Scientist: The target is an Fe2OG dioxygenase domain-containing protein from Corynebacterium, possibly just one domain of it: MLFDDLPRPAVRVTDGVAHLPGWLPPPRQRDLVERAREIARLVAGTPVAMHRPTVGSGQMSVWMMTLGRFWRTRPYGYVAEVDGTAVPPIPGPWQELAQAAVRAAADVDETLRPWAENFRAEVALVNYYPPGARMGMHVDADEASAAPVVSLSVGDEALFRIGGTQHRNRPWDDIALLSGDLVVFGGPKRRAYHGVPAVRAGTLPDGCGLHEGRLNVTLRQLAD

The starting design is a 126-residue nanobody: EVQLVESGGGLVQAGDSLRLSCTASGRTFSKYAMAWFRQAPGKEREFVSVIRWSSGSTDYADSVRGRFSISADSAKNTVYLQMNSLKPEDTAVYYCAVNKDADRDIGPNIFLIDHWGQGTQVTVSS

This is the structural model for those sequences.
């Protein structure tokens, strides 16, 4: 048996964080990218368009759009449309991927088992990182559900950083995410601070569907 | 498959002009936009200019507006970037790019770029 090119093993990085390297094979990576581009083109120029959020006096380097539901803060609630424009639905194949991802992660980390048979993606966040982009430490707190977050990566290698629930500082677990990698975090880490401090430009594999940068799709449940 | 070939880069002095070309090989582009981006060493790739095949409408980054002009020859599937009053800050690799469905919100959203060219170097000395 030749082991030199074996996939990196699935691992419980820490309680509540499962990393499944190469979980999404290249054809499925290409499908994810193409579907994301189709949706991004469809909504371009609308209130739900993919955009770079403004923080203070600058723009974030990541392009973001939301599928499924949109959470407004005035008034509070989840909506299917914004200013007359429908929020695009989560594609059926992405729902299947999310459910399969939680089942696979539950085999690696027992804190994820309560969701293995009943996870339901209700929001997808599509994040495009151009070369050199990053995302600061934050908490995914907008969902009432305690269900895990499913995170799919395509493209350039990214450093994924996850810490504790109390603050954004050390200690951290750092995970190298390659194209096709799955991370699922939940349980004691569901409300942990996390981010992407670095993306290694030009490391993406041929055939992933991108010519540069990184696409990340997170799939989340809103309510139990 | 679309192939994009840029040409026309080179070394020039500040105040000079230079004209870049980008030829797209392949199929009908009636709904495509063609764009120029540039990347200086250590910097993010940034939008320069765009033209839509169907309407001929154009847009420019603020840093080049009034100095650069984009045009197209649809018969040759070629776009041109005329760069006048060049500055050392214009030094970069210039990339041609295609957005298949760019009639909406044209501009800097690089996730929508379907294909990139290999790039052509422009160096502006003081």
């Amino acid at each position: 048996m030749l082991f030199d090119d074996l996939p990196r093993p699935a691992v419980r990085v820490t309680d509540g964080v499962a990393h499944l390297p190469g979980w999404l094979p290249p054809p499925r990576q290409r499908d994810l990218v193409e579907r994301a581009r189709e949706i991004a083109r469809l909504v371009a120029g609308t209130p739900v368009a993919m955009h770079r959020p403004t923080v203070g006096s600058g723009q974030m380097s990541v392009w973001m759009m939301t599928l499924g539901r949109f959470w407004r803060t005035r008034p509070y609630g989840y909506v299917a449309e914004v200013d007359g424009t429908a929020v695009p639905p989560i594609p059926g194949p992405w729902q299947e991927l999310a459910q399969a991802a939680v089942r696979a992660a539950a085999d690696v980390d027992e804190t994820l088992r309560p969701w293995a048979e009943n996870f339901r993606a209700e929001v997808a966040l599509v994040n495009y990182y151009p070369p050199g982009a990053r995302m600061g430490m934050h908490v995914d707190a907008d969902e009432a559900s305690a269900a895990p977050v499913v995170s799919l990566s395509v493209g350039d290698e990214a450093l994924f950083r996850i810490g504790g629930t109390q603050h954004r500082n050390r200690p951290w677990d750092d995970i190298a995410l390659l194209s096709g990698d799955l991370v699922v975090f939940g349980g004691p880490k569901r409300r942990a601070y996390h981010g992407v401090p670095a993306v290694r430009a030009g490391t993406l594999p041929d055939g992933c569907g991108l010519h540069e940068g990184r696409l990340n799709v997170t799939l989340r449940q809103l309510a139990d | 498959e679309v192939q994009l070939v840029e040409s026309g880069g080179g070394l020039v002095q500040a105040g000079d002009s230079l004209r870049l070309s980008c030829t797209a090989s392949g199929r009908t582009f009636s709904k495509y936009a063609m764009a120029w981006f540039r990347q200086a060493p250590g910097k993010e790739r940034e939008f320069v200019s765009v033209i839509r095949w169907s309407s001929g409408s154009t847009d420019y980054a603020d840093s080049v507006r009034g100095r650069f002009s984009i045009s197209a020859d649809s018969a040759k599937n070629t776009v041109y970037l005329q760069m006048n009053s060049l500055k050392p800050e214009d030094t970069a690799v210039y990339y041609c790019a295609v957005n298949k469905d760019a009639d909406r919100d044209i501009g800097p959203n690089i996730f929508l770029i379907d294909h990139w060219g290999q790039g052509t170097q422009v160096t502006v000395s003081s």

How does it sit on the target?

Colleague: Mostly through CDR3, its third binding loop. Binder Phe111 nestles among target Ala36, Arg37, Ala40, Met50, Tyr128, Leu210 and Leu215. Binder Pro108 and Asn109 rest against target Trp63, while binder Leu112 lies on a target helix at Ala40 and Arg41. Salt bridges join binder Asp114 to target Arg41, and the binder's framework Arg45 to target Glu212. Numbering runs sequentially along each chain, with no antibody scheme. All structures and binding changes here are computed, not measured in the lab.

Scientist: Does swapping Ile110 to Gly in CDR3 favour binding or disfavour it?

Colleague: Neither, the prediction suggests. Isoleucine leans on target Tyr128, which glycine only grazes. Losing the whole side chain costs little, so that packing seems dispensable. The starting design remains the running best.

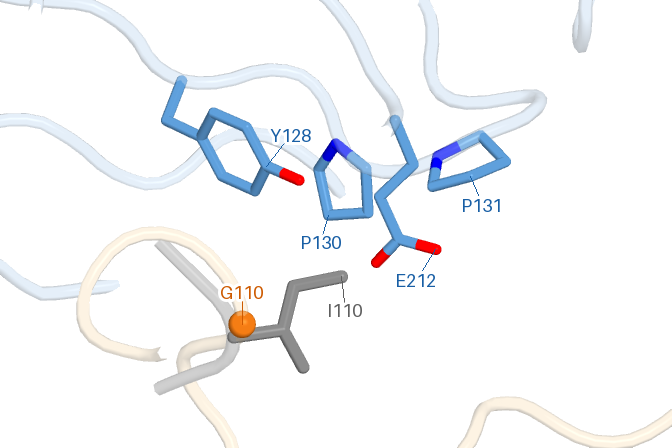
Ile110 to Gly, with the old residue gray, the new one orange, and target Tyr128, Pro130, Pro131 and Glu212 blue. Each close-up shows one of several predicted models, with close polar atoms joined by dashes; the description keeps to bonds found in a majority of the models.

Scientist: Does Asp101 to Val, earlier in the loop, make a better or a worse binder?

Colleague: Neither; predicted binding stays comparable, and the swap is dropped. Both side chains lie against target Arg41, so the aspartate's negative charge apparently adds little, even beside an arginine.

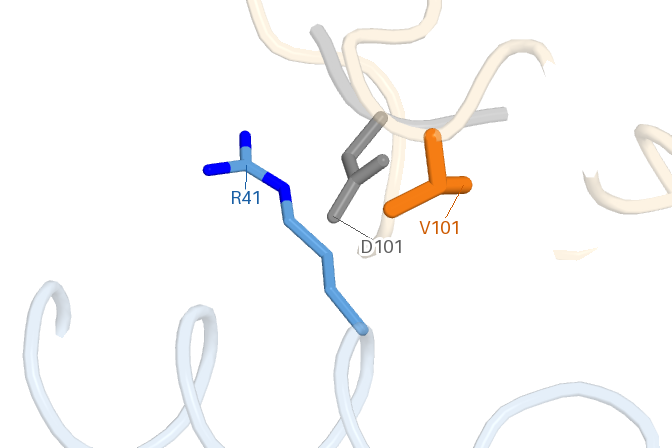
Asp101 to Val beside target Arg41.

Scientist: With Asp101 to Leu, does the binder hold on any differently?

Colleague: Not really; the modelled hold is as before. Leucine gives up the contact with target Arg41 and finds no lasting partner, while binder Glu44, in the framework, gains a salt bridge to target Arg52. Position 101 looks tolerant, and Asp stays.

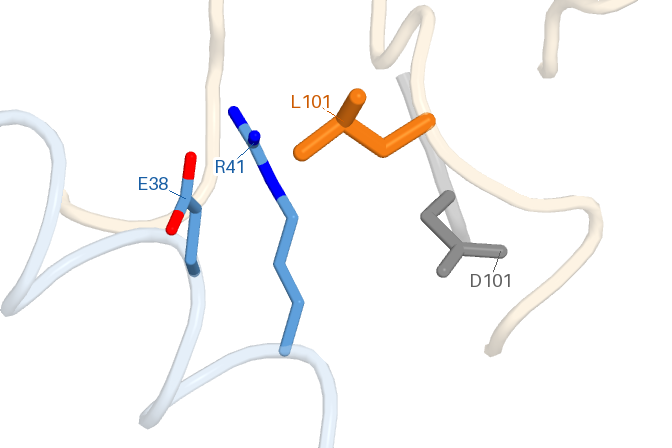
Asp101 to Leu with target Glu38 and Arg41.

Scientist: Is the design with Arg104 to Lys, also in CDR3, predicted to bind more strongly?

Colleague: No, it appears comparable. Arginine rests on target Ala44, whereas lysine just brushes target Arg41 and Leu42. Both are long, flexible and positive, which may explain the similarity. The swap is not kept.

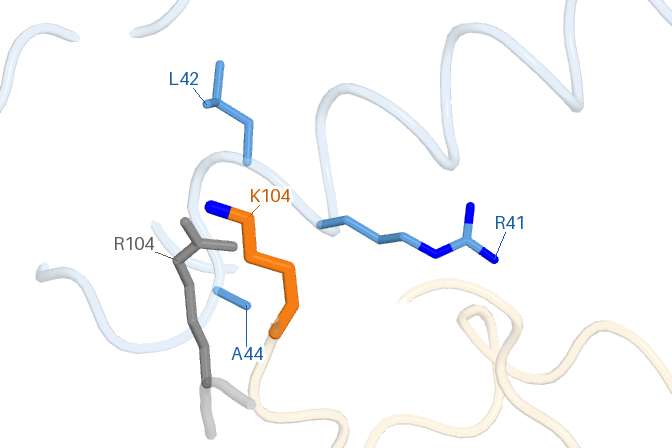
Arg104 to Lys with target Arg41, Leu42 and Ala44.

Scientist: How should Asn109 to Arg rank against the running best?

Colleague: Below it in predicted binding, so Asn stays. Asparagine sits against Trp63 on a target strand, but with arginine the binder cannot be placed reliably. The longer, charged side chain may fit poorly there, though no dependable contacts show why.

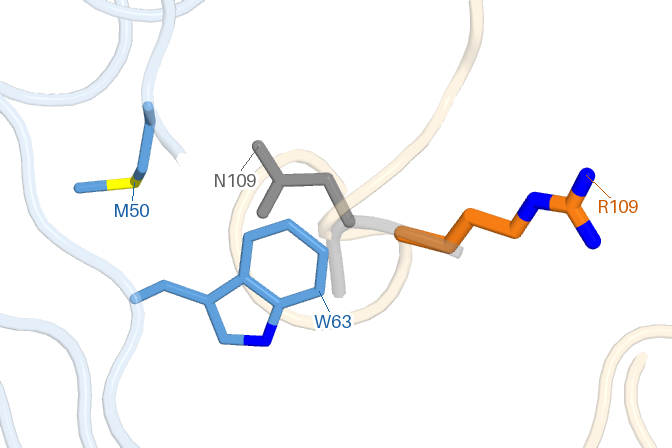
Asn109 to Arg with target Met50 and Trp63.

Scientist: Could Phe111 to Val, together with Leu112 to Ile, give a tighter hold?

Colleague: No, a far looser hold is predicted, and both are discarded. The original pair fills the largely hydrophobic pocket and covers target Ala40 and Arg41; the new design has no trustworthy placement. Valine probably underfills the pocket, but either swap could contribute.

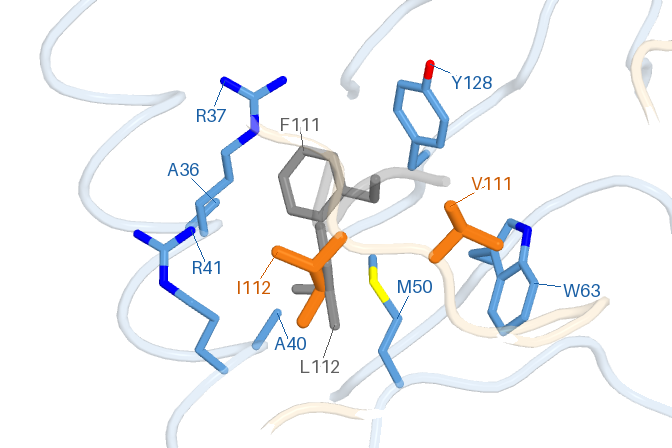
Phe111 to Val and Leu112 to Ile, laid onto the earlier design's pose, with target residues including Ala40, Arg41, Met50 and Tyr128.

Scientist: Does Phe111 to Leu alone favour binding or disfavour it?

Colleague: It disfavours predicted binding, so Phe stays. The binder's position again becomes uncertain. Leucine is hydrophobic too, but smaller and without a flat ring, so I infer that reaching across the pocket to target Met50, Tyr128 and Leu210 takes a particular shape.

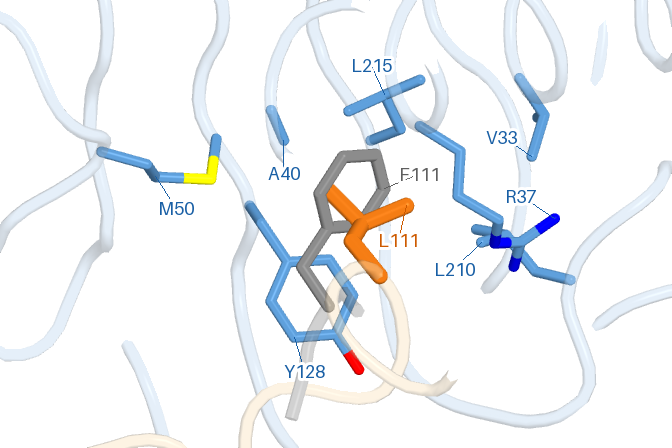
Phe111 to Leu amid target residues including Met50, Tyr128, Leu210 and Leu215.

Scientist: Does Asp105 to Thr, in mid-CDR3, make a better or a worse binder?

Colleague: A better one, by prediction, and it becomes the running best. Aspartate lies against target Ala44, while threonine meets target Arg41. Binder Arg104 gains a hydrogen bond to the backbone of target Ala44, and binder Glu44 bridges to target Arg52. A neutral, branched residue may seat the loop better. The bridge alone is a doubtful explanation, since it also appears with Leu101.

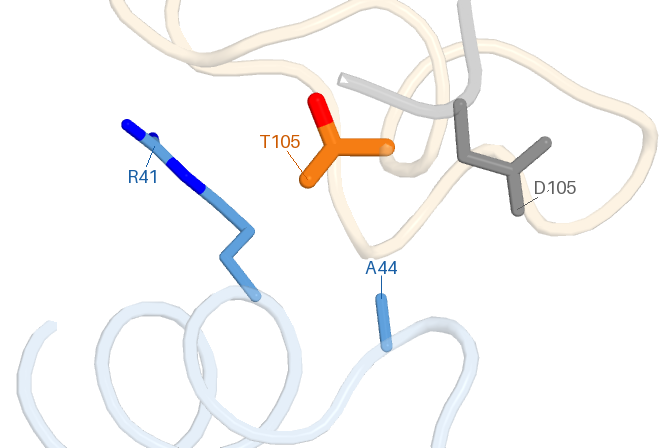
Asp105 to Thr with target Arg41 and Ala44, the old binder laid onto the new pose.

Scientist: If we add Ile110 to Thr and Ile113 to Phe, does the hold change?

Colleague: Yes, it is predicted to hold on better, and both join the running best. In the Thr105 design, Ile110 touches target Tyr128 and Glu212; threonine instead hydrogen-bonds to Tyr128. Position 113 only skims target Arg37 either way. Binder Asn99 gains packing and a hydrogen bond with target Arg41, which binder Thr105 leaves. The new polar contacts may help, but neither swap can be credited alone.

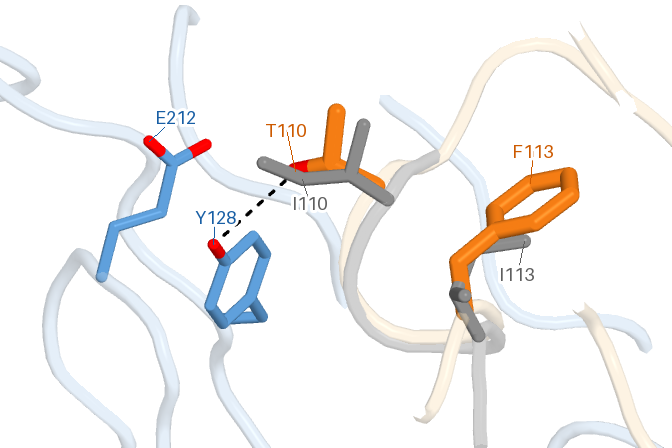
Ile110 to Thr and Ile113 to Phe with target Tyr128 and Glu212.

Scientist: Is Arg104 to Met predicted to strengthen binding?

Colleague: No, it appears comparable and is left out. Arginine now lies along target Leu42 and Ala44, and methionine along target Arg41 and Leu42. One long side chain seems to stand in for another, with no need for the positive charge.

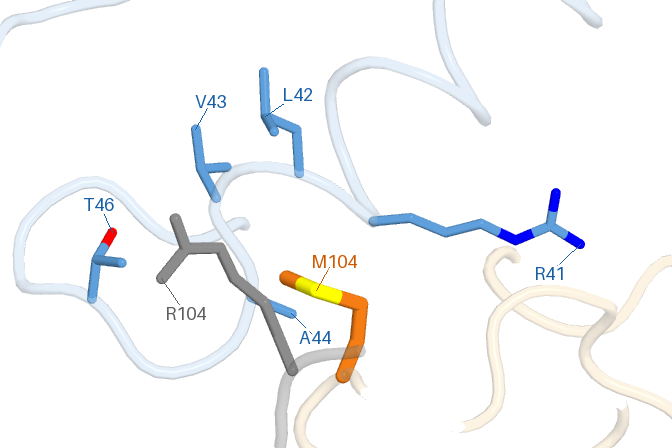
Arg104 to Met with target residues including Arg41, Leu42 and Ala44.

Scientist: Where does Asp114 to Glu, near the end of CDR3, rank?

Colleague: Level with the running best, as computed, so Asp stays. Glutamate preserves the salt bridge to target Arg41 and also reaches target Arg37. Either length seems acceptable when the charge remains.

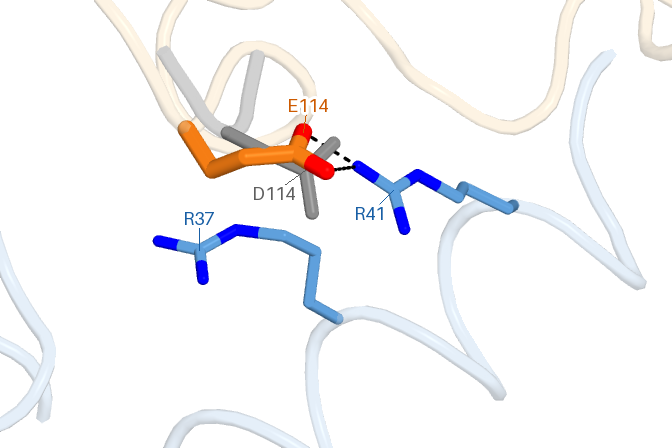
Asp114 to Glu with target Arg37 and Arg41.

Scientist: Could Phe111 to Trp tighten the hold?

Colleague: No, the predicted hold is far looser, and Phe is retained. Tryptophan keeps the backbone hydrogen bond to target Arg37 and every pocket contact except target Leu210. Its neighbours even gain contacts, including a hydrogen bond from binder Asn109 to target Trp63. The contacts don't explain so large a drop; perhaps the bigger ring strains the fit.

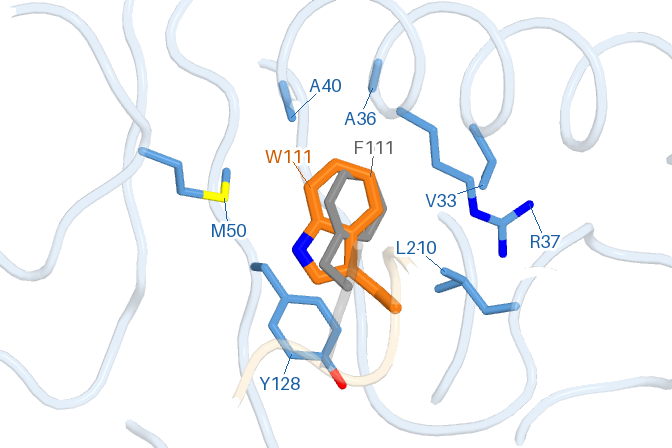
Phe111 to Trp amid target residues including Ala36, Ala40, Met50, Tyr128 and Leu210.

Scientist: Does Ala102 to Glu favour binding or disfavour it?

Colleague: It favours predicted binding and enters the running best. Neither residue at this CDR3 position keeps in touch with the target, so contacts offer no explanation. An effect on loop shape, or longer-range attraction to the target's arginines, is only a guess.

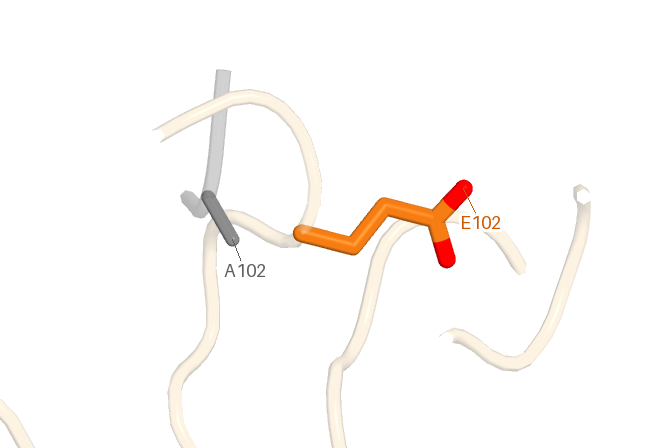
Ala102 to Glu, with no target residue close enough to be drawn.

Scientist: Does Asp114 to Gln make a better or a worse binder?

Colleague: A worse one is predicted, so the swap is dropped. The salt bridge to target Arg41 becomes a hydrogen bond, with added packing on target Arg37. Glutamate is about the same size as glutamine and is tolerated, which points to the lost negative charge.

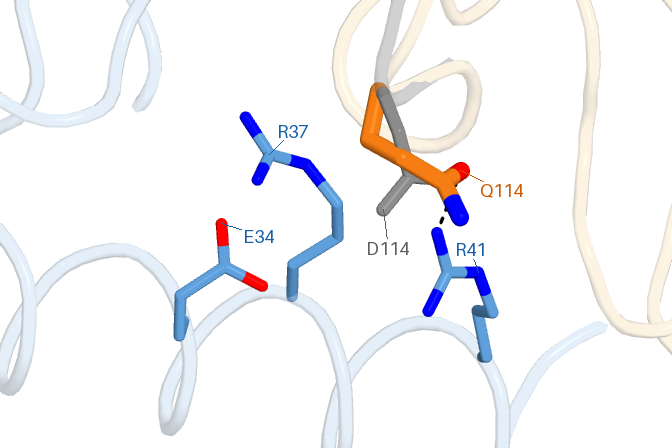
Asp114 to Gln with target Glu34, Arg37 and Arg41.

Scientist: With Asn109 to Gly and Thr110 to Glu, does the binder hold on differently?

Colleague: Yes, it is expected to lose much of its hold, and neither is kept. Beforehand, Asn109 rests on target Trp63, and Thr110 by now only grazes target Tyr128 and Glu212. Afterwards, no reliable arrangement emerges. Glycine may remove packing and slacken the loop, and glutamate may repel Glu212, but their effects can't be separated.

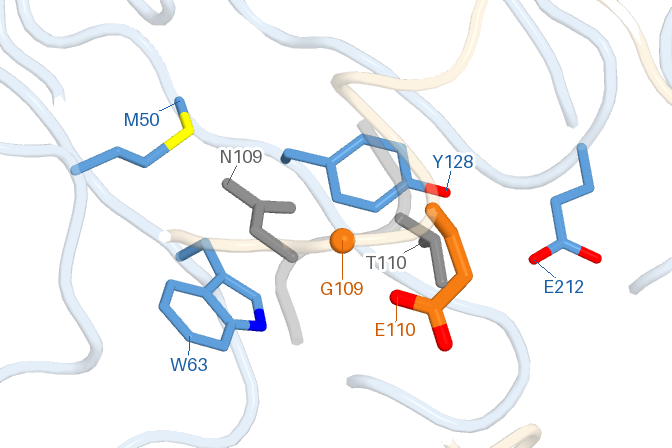
Asn109 to Gly and Thr110 to Glu with target Met50, Trp63, Tyr128 and Glu212.

Scientist: Is the design with Arg104 to Asp and Leu112 to Phe predicted to bind more strongly?

Colleague: No, far more weakly, so both are set aside. Aspartate loses arginine's contacts with target Arg41 and Leu42. Phenylalanine, like leucine, covers target Ala40 and Arg41 and keeps a backbone hydrogen bond to the latter. Binder Arg45 and Thr110 gain contacts with target Glu212. Lost packing at 104 or extra bulk at 112 could be responsible; neither is tested alone.

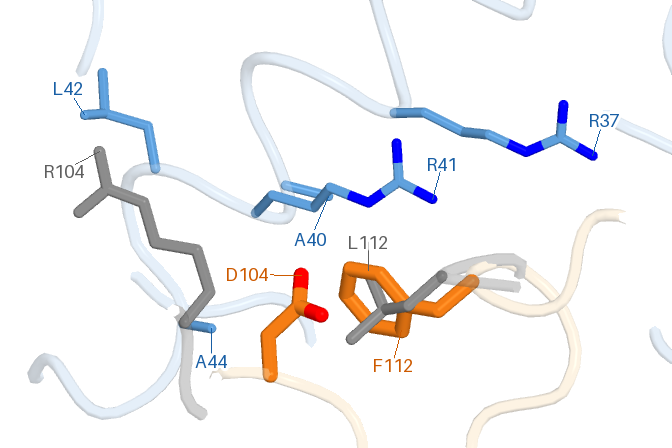
Arg104 to Asp and Leu112 to Phe with target residues including Ala40, Arg41 and Leu42.

Scientist: How should Arg104 to Thr rank against the running best?

Colleague: Above it in predicted binding, and it is carried forward. Arginine lies against target Arg41 and Leu42; threonine nestles against Arg41 and hydrogen-bonds to its backbone, while binder Thr105 gains contact with target Gly45. A short, neutral, polar side chain may fit this end of the helix more snugly than arginine, lysine or methionine.

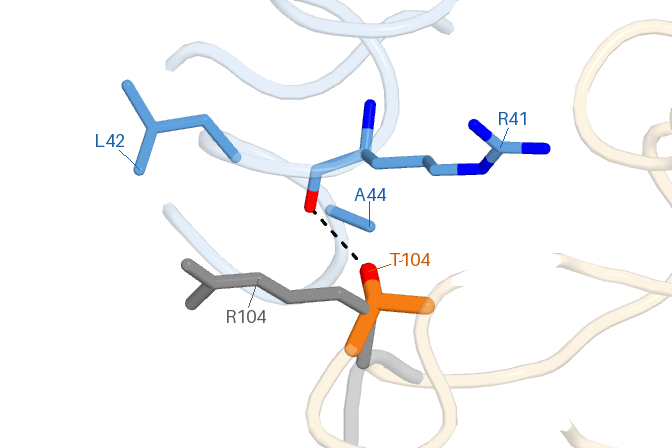
Arg104 to Thr with target Arg41, Leu42 and Ala44.

Scientist: Which design is best overall?

Colleague: The one combining Ala102 to Glu, Arg104 to Thr, Asp105 to Thr, Ile110 to Thr and Ile113 to Phe. Its predicted binding is far better than the starting design's, and its interface is modelled with confidence. Its sequence is: EVQLVESGGGLVQAGDSLRLSCTASGRTFSKYAMAWFRQAPGKEREFVSVIRWSSGSTDYADSVRGRFSISADSAKNTVYLQMNSLKPEDTAVYYCAVNKDEDTTIGPNTFLFDHWGQGTQVTVSS

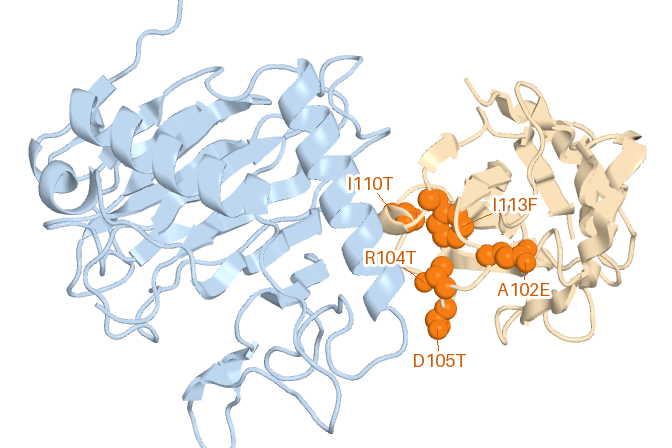
The whole final complex, with the target pale blue, the binder pale orange, and side chains that differ from the start as orange spheres.

Scientist: What does this target want from a binder?

Colleague: The predictions favour phenylalanine at binder position 111 for the hydrophobic pocket, and an acidic side chain at 114 to pair with target Arg41. Binder Asn99, Thr104 and Leu112 gather around that same arginine, while binder Pro108 and Asn109 cover target Trp63. In the framework, binder Glu44 and Arg45 bridge to target Arg52 and Glu212, and binder Trp116 rests on target His211, though no swap tests those three.

They also favour small, polar threonines at 104 and 105, glutamate at 102 for reasons unclear, and Thr110 with Phe113 as a pair. They argue against shrinking or enlarging Phe111, neutralising 114 or putting arginine at 109, and against combining Gly109 with Glu110, or Asp104 with Phe112.